# Designing a minibinder against a myosin motor domain protein

The target is a myosin motor domain-containing protein from Bilateria, possibly represented here by a single domain. The site is mostly helical, with one face running from E8 to L26, another from R91 to C113, and loop residues at the edges.

Target sequence: MTVMGMSEEEQTQFLRVVMGVLHMGLITFVEKGNYAVVEDDQYLEFPAYLLGLDAAQLRRKLTSRVLDSKWGSRSETIEMQQNVEQANYIRDAWAKALYTRIFDRLVDVSRVCV

Starting binder, a two-helix design of 71 residues: NKAAIMIAIKKQLKELEKGFEELLKIQKKLRKAKKKKNPKTAKKLEKELEKHAKKLLKTFKKIFKIIKKAA

Co-folded model of the target and the binder:
């Protein structure tokens, strides 16, 4: 079962993540009270599916920022809503990070197999 | 010939990098065209995006083939 190089399943997962990243780039935002909201939620569904997330998780990751608040020995998580410029940056940064991870994996596999 | 194979793979990896950057540029233009409600420009950019996405996927598959042959 284990084969040098890339299994058919691993190749499918690479392509799935690449397609998810490409479709993520189609997501747009509008401002509502100075905060970003996804303009059309239907554009969340396909990228979320391809990336193994639900649409609510993807929306949250794109439009909010998590801050830790530490206070004595306690820690609390604060969710900060972002404006459209920030949401655009988050979308683009995440897409690039995911692609870089895929690219680096492909380089690693190439070095091992050749 | 391992050196020739690695040169071929490196060439394809460079094409992936360029292709991904170009794709991001097209996506940005498409988002702008849709925001401005310019359907003719949006349609052109959707076709261009599809063409470049297909090329990117072909480059991935080409790399997969080279690796498979070498393994």
């Amino acid at each position: 079962m284990t084969v040098m190089g890339m299994s058919e399943e691993e190749q499918t997962q690479f392509l799935r993540v690449v397609m998810g990243v490409l479709h993520m780039g189609l997501i747009t935002f509008v401002e509502k009270g100075n905060y970003a909201v996804v303009e059309d939620d239907q554009y969340l569904e396909f990228p979320a599916y391809l990336l193994g997330l639900d649409a609510a998780q993807l929306r949250r990751k794109l439009t909010s920022r998590v801050l830790d608040s530490k206070w004595g020995s306690r820690s609390e998580t604060i969710e900060m809503q972002q404006n459209v410029e920030q949401a655009n940056y988050i979308r683009d940064a995440w897409a690039k990070a995911l692609y870089t991870r895929i690219f680096d994996r492909l380089v690693d596999v190439s070095r091992v197999c050749v | 010939n391992k050196a020739a194979i690695m040169i071929a793979i490196k060439k394809q990896l460079k094409e992936l990098e360029k292709g991904f950057e170009e794709l991001l540029k097209i996506q940005k233009k498409l988002r702008k065209a849709k925001k401005k409600k310019n359907p003719k420009t949006a349609k052109k950019l959707e076709k261009e995006l599809e063409k470049h996405a297909k090329k990117l996927l072909k480059t991935f598959k080409k790399i997969f083939k080279i690796i498979k042959k070498a393994a």

All structures and binding outcomes here come from computation, not experiment. Each mutant is built on, and compared with, the current lead, the best design so far. Changes are always to the binder.

## L23→M

L23→M renders the binder neither stronger nor weaker in predicted binding. Leucine in the first helix rests against target L22, whereas methionine only grazes target V21. Binder L49 picks up L22, which may compensate. The current lead stays.

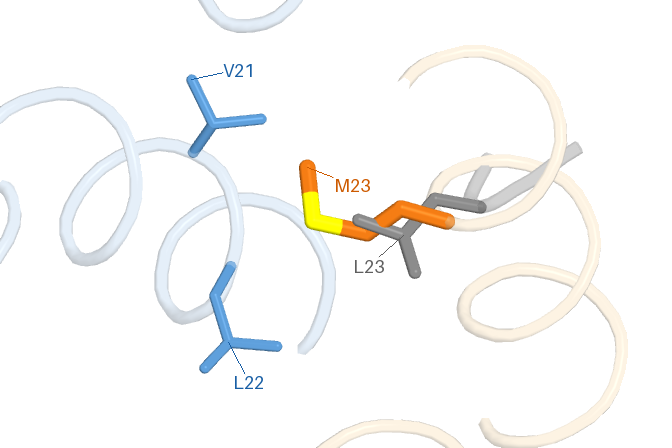
L23→M near target V21 and L22, with the old side chain gray, the new one orange and target residues blue. Only one of the repeated predictions is pictured each time, with dashes for its possible hydrogen bonds; the discussion ignores those that don't recur across predictions.

## I9→S

The predicted consequence of I9→S is greatly weakened binding. Isoleucine in the first helix lies against target S110; with serine, the binder cannot be placed reliably. A small polar group probably cannot replace that hydrocarbon bulk, and the change is dropped.

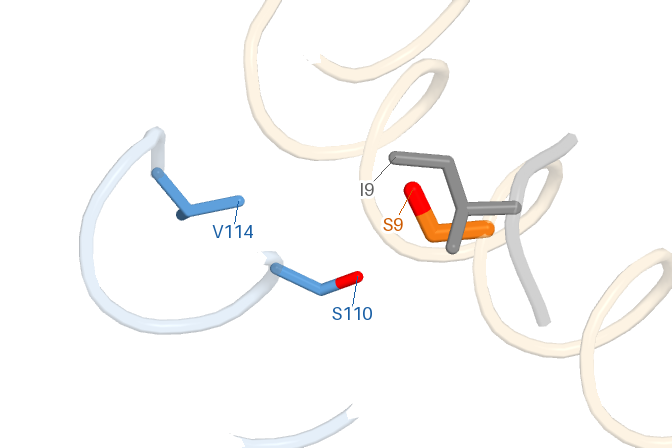
I9→S near target S110 and V114.

## K28→S and I67→M

Were the binder to take on K28→S and I67→M, predicted binding would stay about level. Position 28 has no lasting target contact either way. In the second helix, M67 keeps isoleucine's partners, target V109 and C113, and adds M6 and S110. Other contacts slip, including binder F64 with target L15, perhaps offsetting the gain. Neither change is kept.

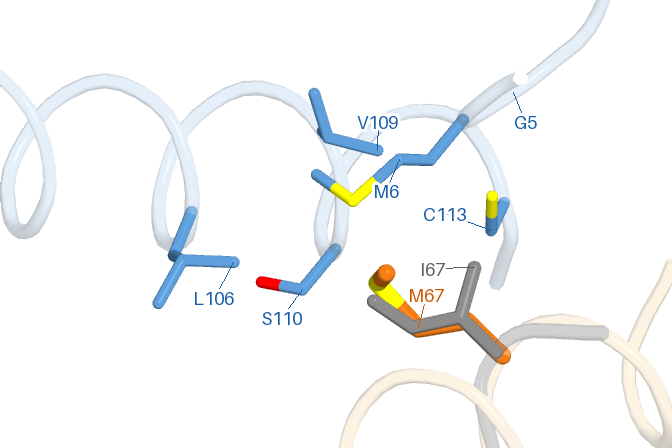
I67→M among target M6, V109, S110 and C113.

## E21→N

For E21→N, the predicted change in binding is essentially none. Neither glutamate nor asparagine steadily engages the target, so losing this first-helix charge seems unimportant. E21 stays.

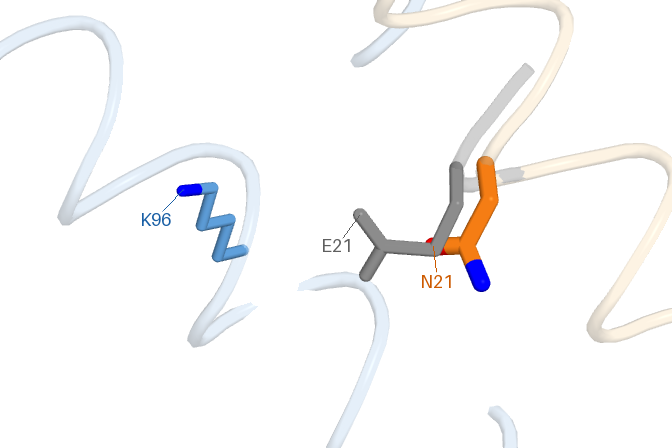
E21→N with target K96.

## F20→V

F20→V renders the binder weaker in predicted binding. The first-helix phenylalanine spans target V21, K96 and Y99, while valine reaches only Y99 and F103. Binder L16 and F60 also lose their links to Y99. Valine is probably too short to bridge the target's helices, and F20 stays.

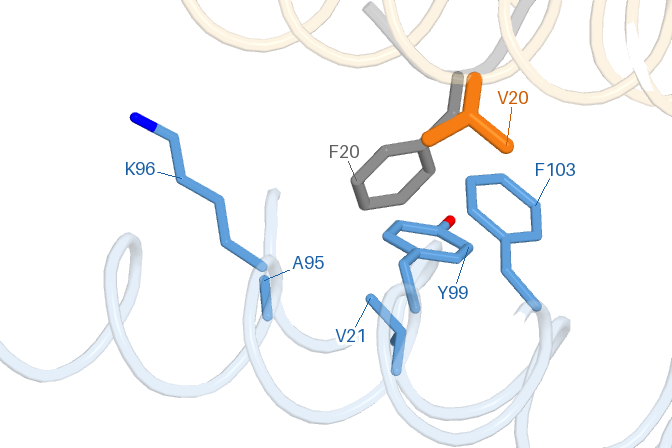
F20→V among target V21, K96, Y99 and F103.

## L16→V and L24→K

The predicted consequence of L16→V with L24→K is preserved binding. Both first-helix positions disengage: the backbone hydrogen bond from 16 to target Y99 goes, as does the contact from 24 to target K96. Binder R31 also loses its salt bridge to target D92. New contacts with target L26 and F14 may balance these losses. The current lead stands.

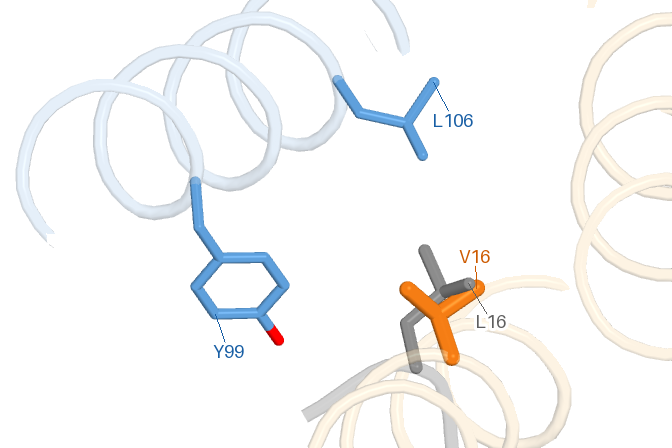
L16→V near target Y99 and L106.

## A70→L

Were the binder to take on A70→L, a large loss of binding would be expected. Alanine, near the end of the second helix, just brushes target C113 and V114. Leucine yields no dependable model of the complex, possibly because it crowds this corner. A70 is retained.

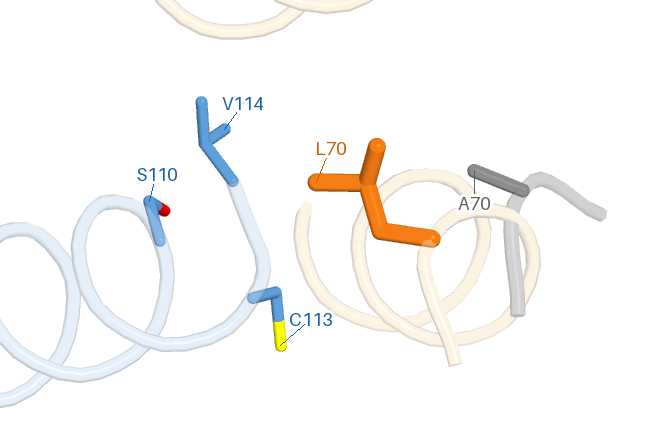
A70→L near target S110, C113 and V114.

## F20→Y and L24→M

For F20→Y with L24→M, the predicted change in binding is a large increase. Tyrosine keeps target V21 and Y99, trades K96 for L22, and hydrogen-bonds to the backbone of target A95. M24 gives up leucine's contact with K96, while binder L16 gains target F103.

A ring with a polar tip plausibly suits a hydrophobic patch with backbone within reach, but neither change is tried alone, so the credit belongs to the pair. This mutant becomes the current lead.

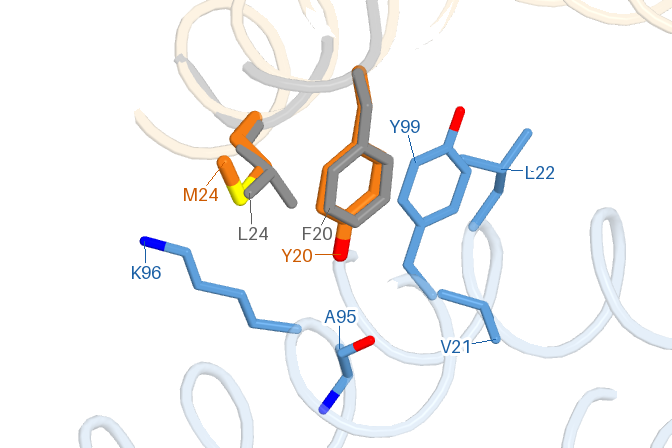
F20→Y and L24→M near target V21, L22, A95, K96 and Y99.

## L57→M

L57→M leaves predicted binding much as it is. Leucine in the second helix meets target M19, and methionine extends to L15 and V18 as well. Either hydrophobic side chain seems adequate for this greasy surface, and L57 stays.

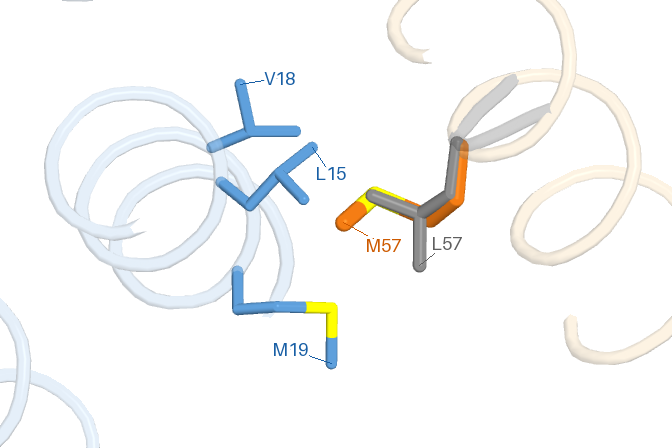
L57→M beside target L15, V18 and M19.

## K2→W and E17→F

The predicted consequence of K2→W with E17→F is sharply weakened binding. In the current lead's first helix, K2 touches target V114 and E17 touches target F103. The mutant has no trustworthy placement. Either aromatic ring might be too bulky, but their effects cannot be separated, and both are discarded.

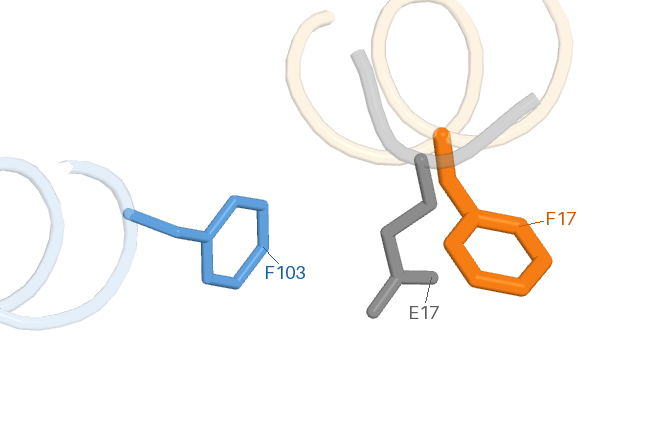
E17→F near target F103, with the mutant overlaid on the earlier design's pose.

## I9→V

Were the binder to take on I9→V, predicted binding would fall. Valine scarcely reaches target S110, and binder L16 and A71 lose target F103 and M4, respectively. Together with the larger loss for serine, this suggests that position 9 needs isoleucine's hydrophobic reach. I9 stays.

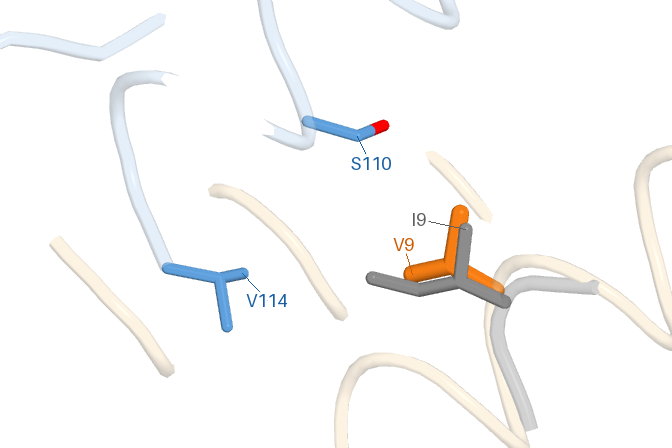
I9→V near target S110 and V114.

## Q27→S

For Q27→S, binding is predicted to hold steady. The first-helix glutamine hydrogen-bonds to the backbone of target L22 and leans on G25; serine merely skims G25 and L26. That hydrogen bond appears dispensable, though with nothing gained, Q27 remains.

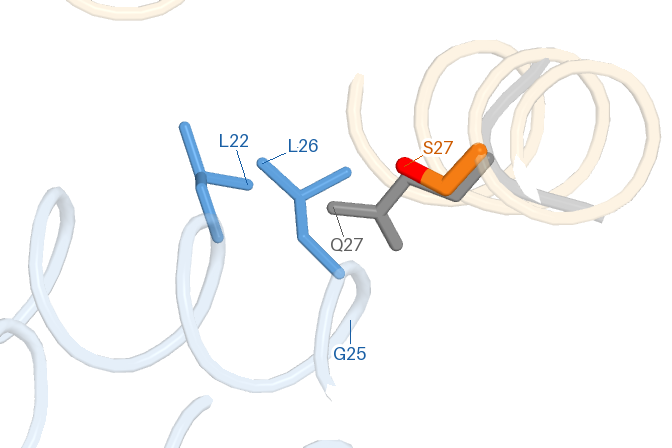
Q27→S near target L22, G25 and L26.

## E17→Q

E17→Q renders the binder stronger in predicted binding. Glutamine touches target F103 more lightly than glutamate does, so contacts alone do not explain the gain. A neutral amide may be easier than a charge to hold beside a hydrophobic ring. This mutant becomes the current lead.

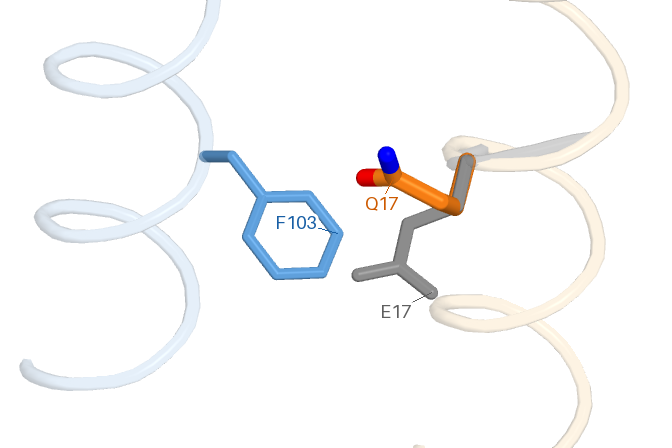
E17→Q beside target F103.

## L13→I

The predicted consequence of L13→I is weakened binding. Both isomers meet target F103, L106 and V107 from the first helix. Elsewhere, binder K10 nears the like-charged target R111, and binder I67 loses target V109. Isoleucine branches closer to the backbone and may shift how the helix sits. L13 is retained.

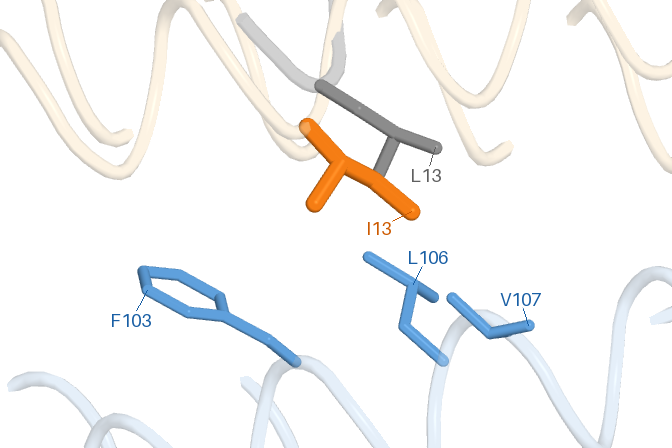
L13→I against target F103, L106 and V107.

## L16→A

Were the binder to take on L16→A, predicted binding would improve. Leucine contacts target F103 and makes a backbone hydrogen bond to Y99; alanine only grazes them. Binder F60 now reaches F103, while Y20 loses target V21 and its hydrogen bond to A95, so that bond seems inessential.

Alanine favors helices and may leave room for F60, which could explain why the larger valine, tried alongside L24→K, brings no gain. This mutant becomes the current lead.

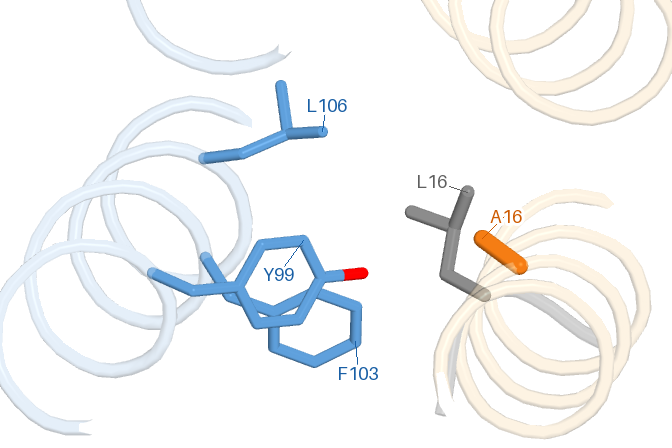
L16→A near target Y99, F103 and L106.

## Q17→V and R31→W

For Q17→V with R31→W, the predicted change in binding is a steep decrease. Q17 lightly touches target Y99 and F103. R31, farther along the first helix, hydrogen-bonds to the backbone of target G25, lies against T28 and the like-charged R91, and forms a salt bridge with D92.

The mutant cannot be docked convincingly. Tryptophan may fit this polar patch poorly, but valine could also contribute. Both are dropped.

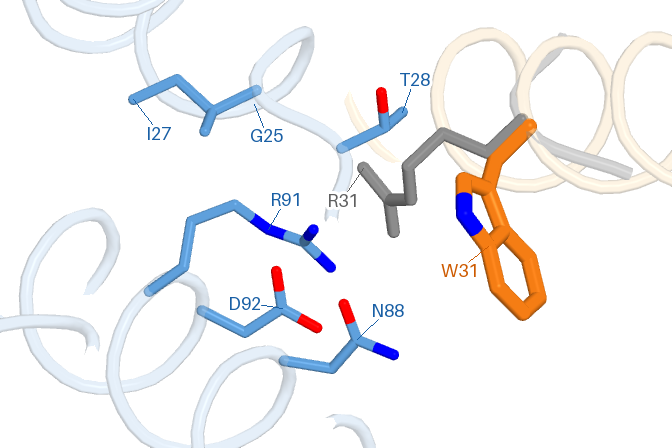
R31→W near target G25, T28, R91 and D92, with the mutant overlaid on the earlier design's pose.

## L13→I and F64→Q

L13→I with F64→Q renders the binder far weaker in predicted binding, leaving no reliable bound arrangement. In the current lead, L13 meets target F103, L106 and V107, while F64 in the second helix nestles among target M6, Q11, F14, L15 and L106. L13→I alone costs less in an earlier design, suggesting that polar glutamine in this largely hydrophobic pocket adds to the harm. Neither change is kept.

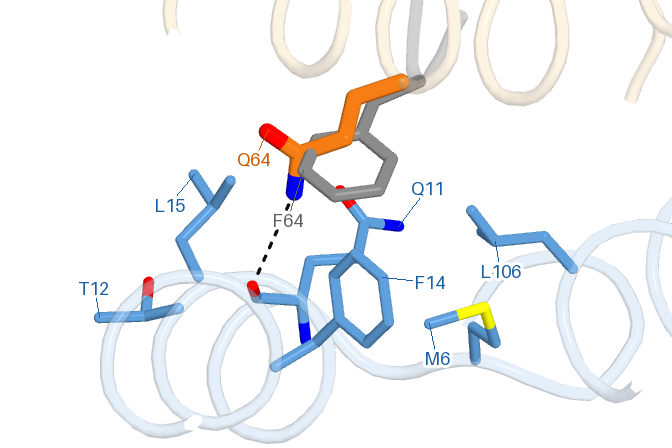
F64→Q among target M6, Q11, F14, L15 and L106.

## The final design

The best design overall carries L16→A, E17→Q, F20→Y and L24→M. It is predicted to bind far better than the starting binder, and its interface is modelled with confidence.

Final sequence: NKAAIMIAIKKQLKEAQKGYEELMKIQKKLRKAKKKKNPKTAKKLEKELEKHAKKLLKTFKKIFKIIKKAA

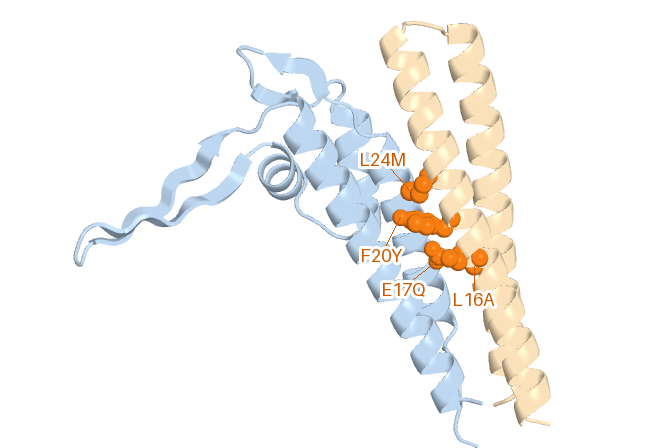
The final complex, with the target pale blue, the binder pale orange and side chains that differ from the start as orange spheres.

## What this target wants from a binder

The predictions favor a hydrophobic interface shared by both binder helices. On the first, they favor isoleucine at 9 against target S110, leucine at 13 against F103, L106 and V107, and an aromatic ring at 20 against L22 and Y99. The best version has Y20 paired with M24, a small alanine at 16 and a neutral glutamine at 17. Binder R31 supplies polar contacts to target G25 and D92, though it is never changed alone.

On the second helix, binder F60 and F64 cover the patch around target F14, L15, V18 and L106; their importance is inferred mainly from contacts. Methionine appears tolerated at binder positions 23, 57 and 67, as are smaller polar residues at 21 and 27.

The predictions argue against shrinking 9 or 20, placing isoleucine at 13, or putting leucine's bulk at 70. With less certainty, since each comes paired with another change, they also disfavor aromatic rings at 2, 17 or 31, valine at 17 and glutamine at 64.